How does a protein hold on to a surface where acidic side chains, which prefer water, lie beside hydrophobic patches and exposed backbone? That is the problem posed by this site, built mostly of strands and loops, on an Immunity protein 40 domain-containing protein from Bacteroidales.

Here is the target: MKKNDIISIIQDNDISEYYSLKHLGIEGYAFPDHEALKIVQLCKLLLIPILGGDVYSLNDSIIEGLDDNWYYDRTPSESYYNYVQNSCNKSESYIRTYKNHFCDRTLFSLVIED

And here is our starting minibinder, 75 residues long: MYKTIDELLDFLKKDMGMDDENLQEVRDMYEEAGGTQEVFDAIHNFIMNALRKSGSKGYPLITLRYKIRRKFLNR

Backbone model:
């Protein structure tokens, strides 16, 4: 069974701006809102649920974690298809409405179910 | 350094300024995974590694929650 991973999504699609989180001790990437939204739509098409994500600031090439995050837990009676739709829709809504008055740029990590 | 979930949460609140919602998320992931010493050690090690690398910034709590669920709940 093929595992879902964010690297494959980046490589196989038109995702041109992403930032490694390795300097923070985190394996993974964070994305500006427009790239994160592309990934959310790809997850919907690929039937990959999005568990949630964490928010980071980018100031003068320095990436720092923020205490802001979101998540979606599957309800017991929820079909897999509905779980995909609802979890991706939660991510889309969060990313589109997020505001941070204290940094120049905001980045979003996405935690996908593999 | 810290031995219990309450000691860790106190540190996160008082020294790192974590808000109550995020403190509750850390407690919830600990209790959800069984509230054992092994669960605590995993959470503690993740947070301390992030602090060591970032200089006291960045708590990717959803990344942590997912790691804990996979390790202890196979989800």

Every structure and every change in binding comes from computation, not experiment. Each trial modifies the reference, meaning the best design so far, and is compared with it.

## Trial 1

We begin with Ala50Leu/Tyr59Ile/Pro60Leu/Ile62Lys. Ala50 and Tyr59 only graze the target, Pro60 rests on target Ile26 and Asp54, and Ile62 lies across target Gly52, Gly53, Val111 and their neighbours.

The resulting variant is predicted to bind more loosely than the reference. It has no reliable pose, but a charge in Ile62's largely nonpolar seat is one plausible cause.

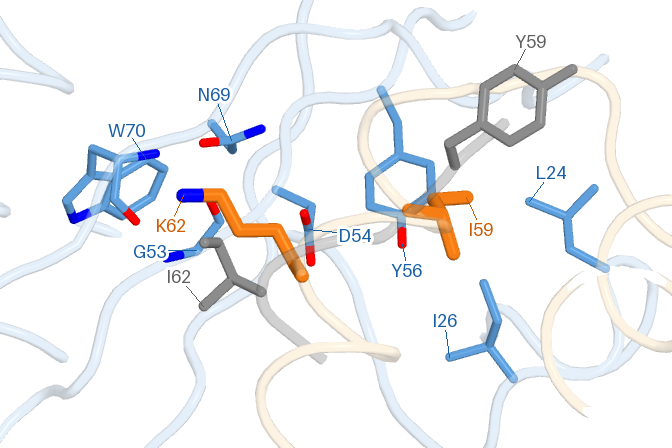
Ile62Lys and Tyr59Ile are laid onto the reference pose near target Ile26, Gly53 and Asp54, with old side chains gray, new ones orange and target residues blue. Dashes in these pictures mark polar contacts in a single prediction; only those that persist from model to model count as bonds in the text.

## Trial 2

Arg69Ala, in helix 4, removes a salt bridge to target Asp73.

For predicted binding, the substitution is neutral, and we keep the reference. Alanine makes no lasting contact, so this bridge seems dispensable, perhaps because binder Arg65 also pairs with that aspartate.

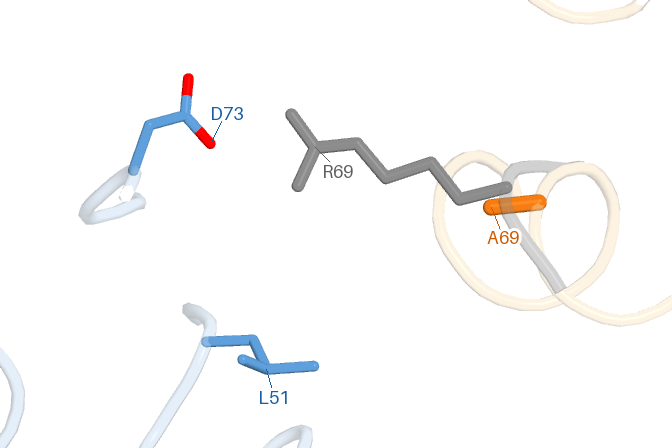
Arg69Ala is shown with target Leu51 and Asp73.

## Trial 3

Next is Asn49Asp/Ile62Val/Tyr66Ile/Arg69Lys. Asn49 brushes target Gly25, Ile62 covers the target's strand glycines, and Arg69 pairs with target Asp73. Tyr66 lies against target Leu51 and Val111 and hydrogen-bonds to target Asp114.

With these substitutions, predicted binding weakens. No clear pose emerges, though smaller side chains at 62 and 66 may leave the hydrophobic surface underfilled.

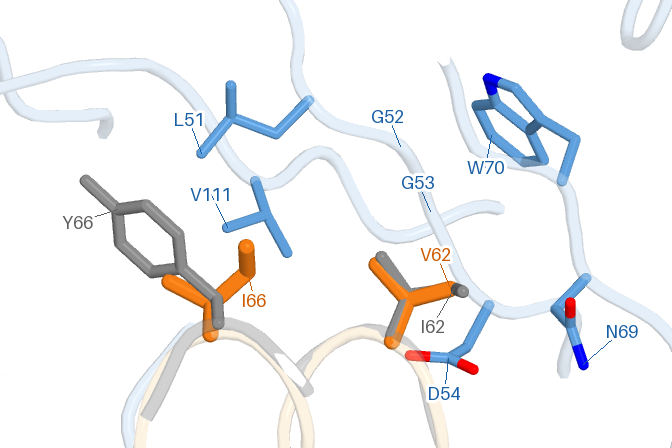
Ile62Val and Tyr66Ile appear with target Leu51, Gly52, Gly53 and Val111.

## Trial 4

Ala50Thr/Leu61Gly alters a helix 3 alanine that grazes target Leu24, and the leucine opening helix 4, whose backbone hydrogen-bonds to target Asp54.

Against the reference, the prediction is far weaker binding. The placement is uncertain; glycine may loosen the helix end that presents this backbone, but we cannot separate the two substitutions.

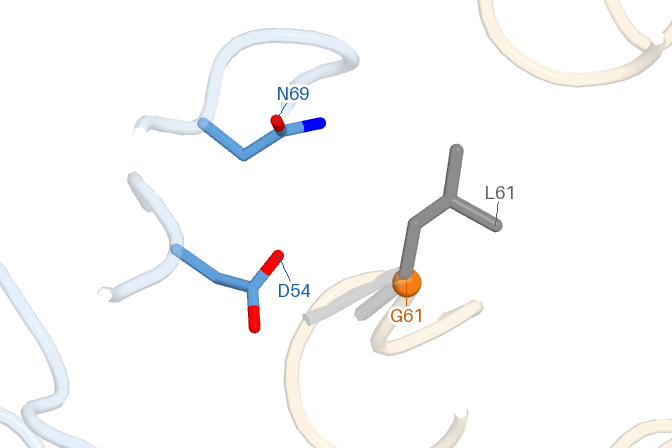
Leu61Gly is shown with target Asp54 and Asn69.

## Trial 5

In Glu25Asp/Arg65Gln, the original glutamate in helix 2 skims target Asn69 and Tyr71, while the arginine forms a salt bridge with target Asp73.

Grafting this pair onto the reference loosens its modelled grip. Losing the charge pair is a reasonable suspect, though there is no dependable pose to check.

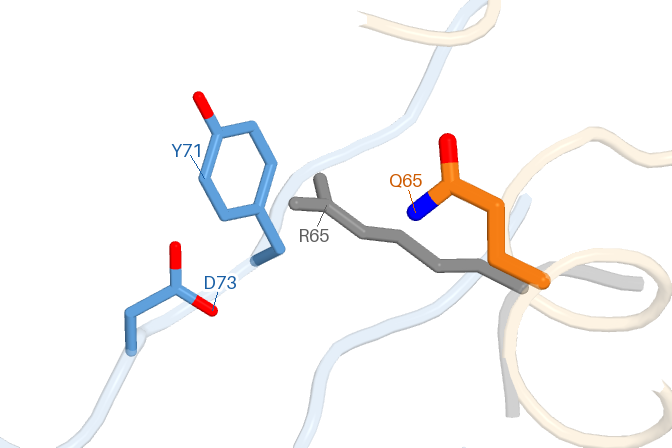
Arg65Gln is shown with target Tyr71 and Asp73.

## Trial 6

Now consider Ser54Ile/Pro60Trp/Tyr66Met/Arg70Lys. Ser54 sits against target Leu24, Pro60 against target Ile26 and Asp54, and Tyr66 against target Leu51 and Val111. Arg70 pairs with target Asp114.

This combination yields a far looser predicted binder, with no trustworthy pose. Among several possibilities, tryptophan may be too bulky for the proline's place.

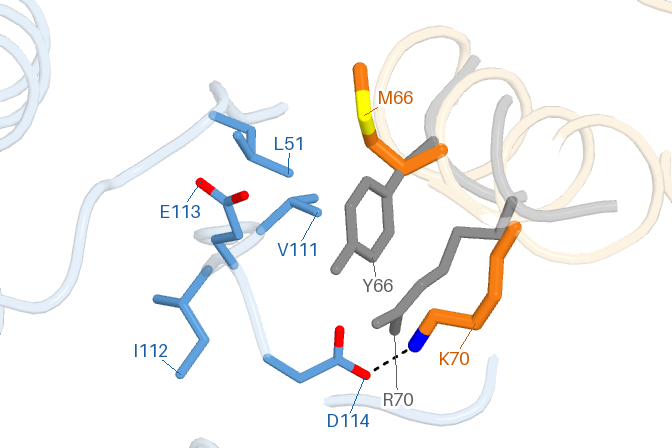
Tyr66Met and Arg70Lys appear with target Leu51, Val111 and Asp114.

## Trial 7

Met18Tyr/Glu25Lys/Pro60Lys/Leu61Lys changes Met18, which brushes target Asp67, the lightly engaged Glu25, and the proline and leucine that meet target Asp54.

For computed binding, the set is strongly detrimental. The new contacts cannot be assigned, but adding positive charge seems insufficient even on an acidic target, perhaps because the entry into helix 4 is disturbed.

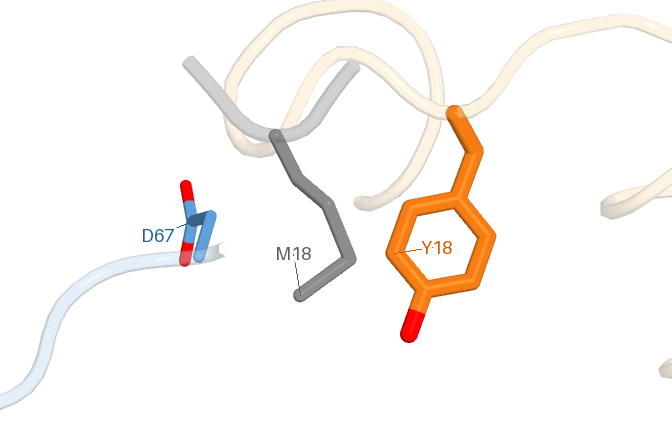
Met18Tyr is laid onto the reference pose beside target Asp67.

## Trial 8

Lys53Leu/Tyr59Val replaces a helix 3 lysine resting on target Leu24 and Gly25, and a loop tyrosine that skims target Asp54, Leu66 and Asp67.

With this pair, predicted binding improves greatly, and it becomes the reference. Leu53 has no persistent contact, while the Val59 backbone hydrogen-bonds to target Asp67. Binder Phe46 now meets target Ile26, although Ile62 loses some packing and Arg69 its salt bridge. The loop may settle better with valine, but either substitution could be responsible.

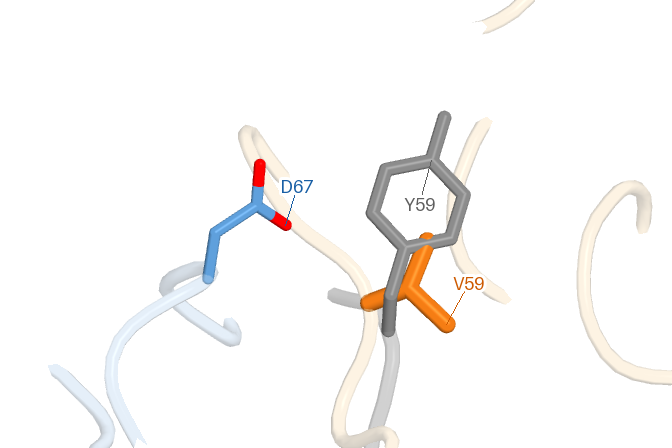
Tyr59Val is shown with target Asp67.

## Trial 9

Ala50Val enlarges the helix 3 alanine that just reaches target Leu24.

Compared with the reference, it is predicted to bind more strongly, so we carry it forward. Valine lightly touches both Leu24 and Ile26 of the target. It may fill a little space beside them, though such faint contacts hardly explain the gain.

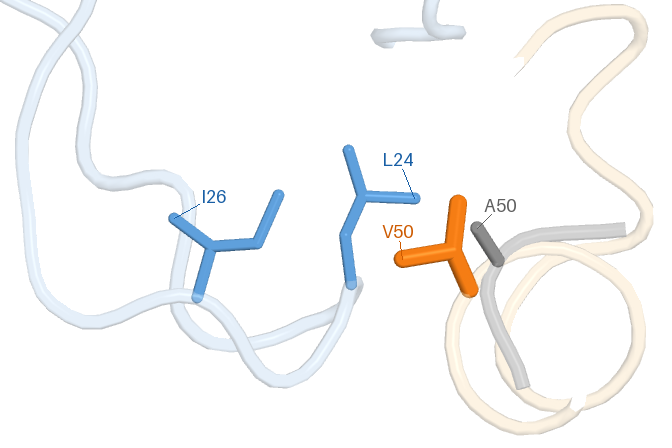
Ala50Val is shown with target Leu24 and Ile26.

## Trial 10

Asp19Ser changes a loop residue with no regular target contact.

Grafting it onto the reference loosens the predicted grip. Serine also stays clear of the target, while binder Arg70 loses a hydrogen bond to the backbone of target Ile112. The local contacts offer no explanation.

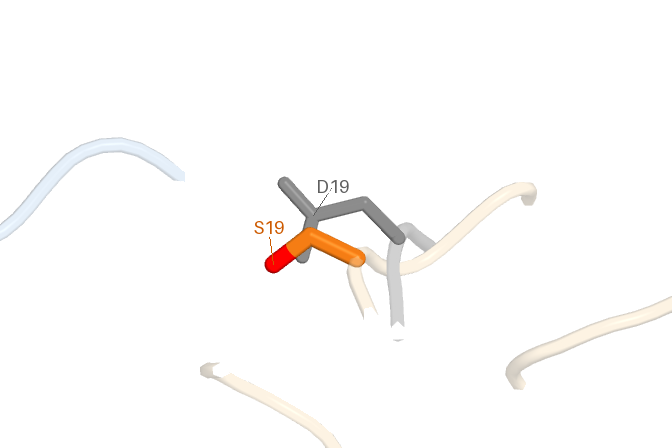
Asp19Ser is shown with no target residue near enough to draw.

## Trial 11

Tyr66Ala removes the helix 4 ring lying against target Leu51 and Val111.

The result is a looser binder than the reference in the model. Alanine scarcely reaches target Val111, and packing is also lost between binder Phe46 and target Ile26, and between binder Pro60 and target Tyr56. The ring probably supplies useful hydrophobic cover here.

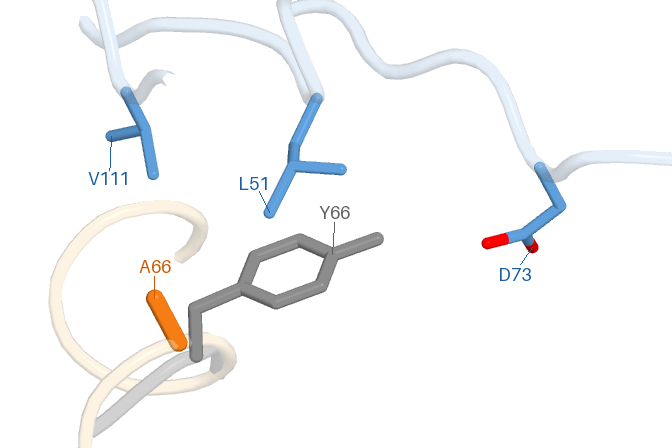
Tyr66Ala is shown with target Leu51, Asp73 and Val111.

## Trial 12

In Asn49Val/Gly58Asn, the original asparagine brushes target Leu24, and the loop glycine hydrogen-bonds, backbone to backbone, with target Gly65.

For predicted binding, the pair is strongly detrimental. Val49 loses touch, while Asn58 bonds to the backbone of target Gly65 and presses against target Gly65 through Asp67. Binder Asn22 loses its hydrogen bonds and Phe46 its packing, suggesting that a side chain at 58 may shift the binder.

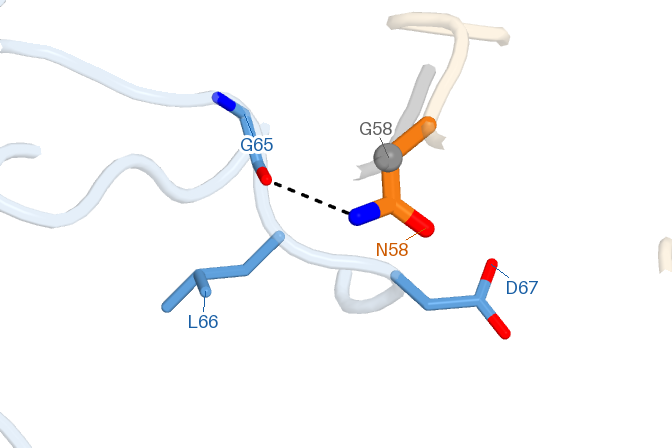
Gly58Asn is shown with target Gly65, Leu66 and Asp67.

## Trial 13

Phe46Tyr/Pro60Leu alters two residues that share target Ile26; the proline also meets target Asp54 and Tyr56.

With these substitutions, modelled binding weakens sharply, and no pose is convincing. The added hydroxyl may suit this hydrophobic spot poorly, or the loop may need proline's rigidity.

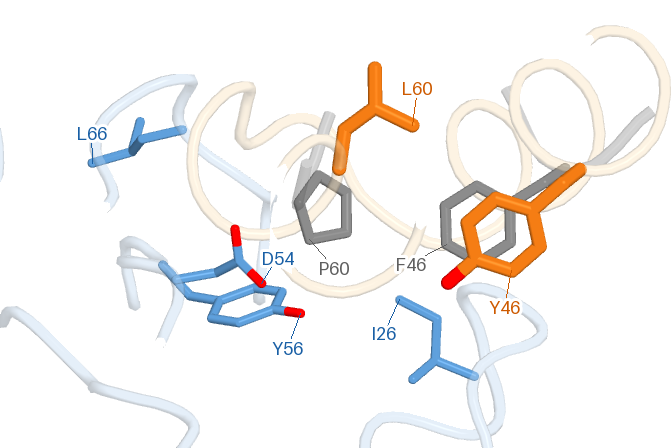
Phe46Tyr and Pro60Leu are laid onto the reference pose near target Ile26, Asp54, Tyr56 and Leu66.

## Trial 14

Gly58Ser/Ile62Met changes the glycine bonded to target Gly65 and the isoleucine over target Gly52 and Gly53.

Against the reference, predicted binding is weaker. Ser58 bonds to the backbone of target Gly65 and Leu66, and Met62 reaches target Leu51 but leaves target Asn69. Other hydrogen bonds rearrange, and binder Phe46 again loses its packing. Both new side chains make contacts, but apparently at a cost to the overall fit.

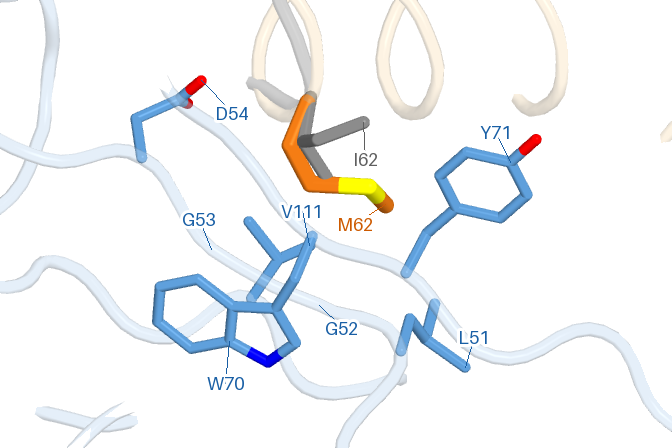
Ile62Met is shown with target Leu51, Gly52, Gly53, Tyr71 and Val111.

## Trial 15

Ser54Asp replaces a helix 3 serine in light contact with target His23 and Leu24.

Grafted onto the reference, it loosens the computed grip. Aspartate finds no stable partner, and its charge is probably unwelcome near an acidic target.

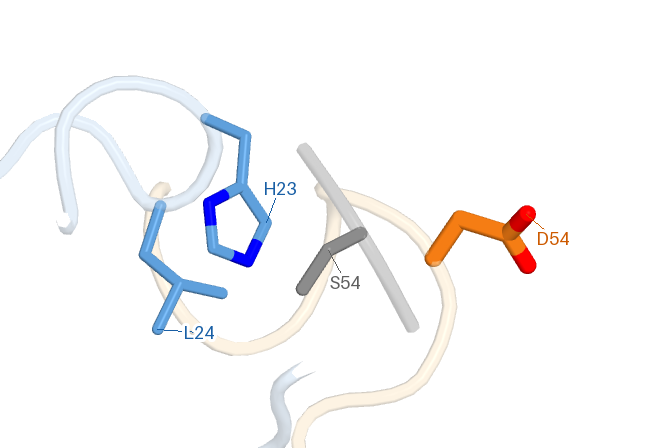
Ser54Asp is shown with target His23 and Leu24.

## Trial 16

Now take Glu25Leu/Lys57Arg/Tyr66Ala/Arg70Lys. Glu25 has no lasting contact, loop residue Lys57 leans on target Glu64, and Tyr66 covers target Leu51 and Val111. Arg70 bonds to target Asp114 and the backbone of target Ile112.

This variant is predicted to bind more tightly and becomes the reference. Leu25 settles against target Tyr71, Arg57 adds a salt bridge to target Glu64, Lys70 keeps the bridge to target Asp114, and Ala66 only grazes target Val111. Since Tyr66Ala alone is unfavourable, the other substitutions presumably outweigh its cost, though none is isolated.

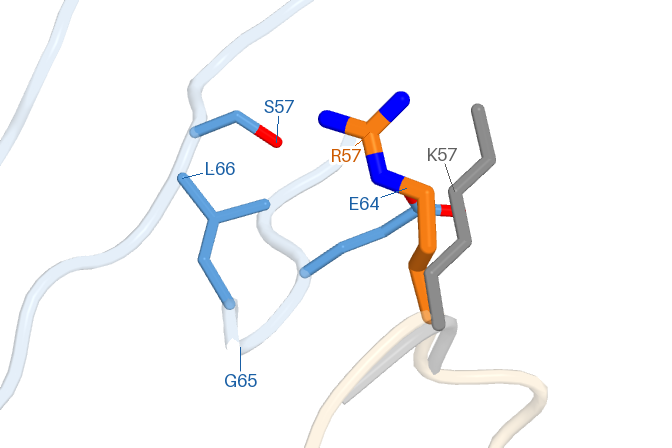
Lys57Arg is shown with target Ser57, Glu64, Gly65 and Leu66.

## What this target asks of a binder

The best design is that of trial 16, predicted to bind far better than the start, with a confidently modelled interface. It carries Glu25Leu/Ala50Val/Lys53Leu/Lys57Arg/Tyr59Val/Tyr66Ala/Arg70Lys.

Here is its sequence: MYKTIDELLDFLKKDMGMDDENLQLVRDMYEEAGGTQEVFDAIHNFIMNVLRLSGSRGVPLITLRAKIRKKFLNR

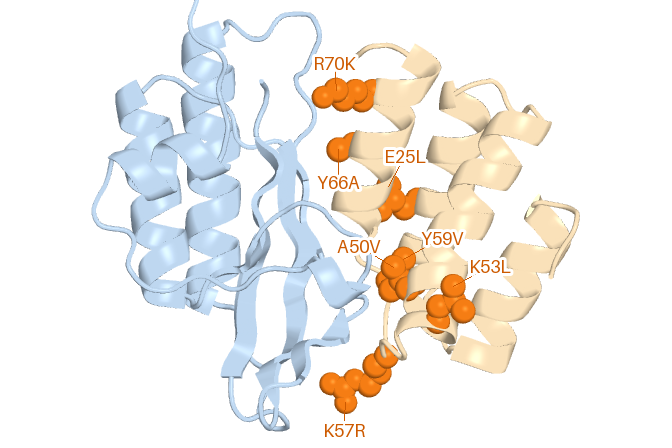
The final complex has the target in pale blue and the binder in pale orange, with side chains that differ from the start as orange spheres.

The predictions favour an interface centred on the loop entering helix 4. Binder Gly58 and Val59 offer backbone bonds to target Gly65 and Asp67, and the backbone of binder residues 61 to 63 meets target Asp54. Pro60 and Phe46 cover target Ile26, while Ile62 fits over the target's strand glycines.

Around this centre, they favour a small hydrophobic valine at binder position 50, and Asn22 bonding to target Asp67 and Asn69. The best design also places Leu25 against target Tyr71, and positive side chains at 57, 65 and 70 opposite target Glu64, Asp73 and Asp114. Binder Arg69 appears optional, and Tyr66 useful but not indispensable.

They disfavour aspartate at binder position 54 and serine at 19. Every variant altering Gly58, Pro60, Leu61 or Ile62 also fares worse, though always alongside other substitutions. The predictions thus favour preserving that close-fitting centre and placing hydrophobic contacts and charge pairs around it.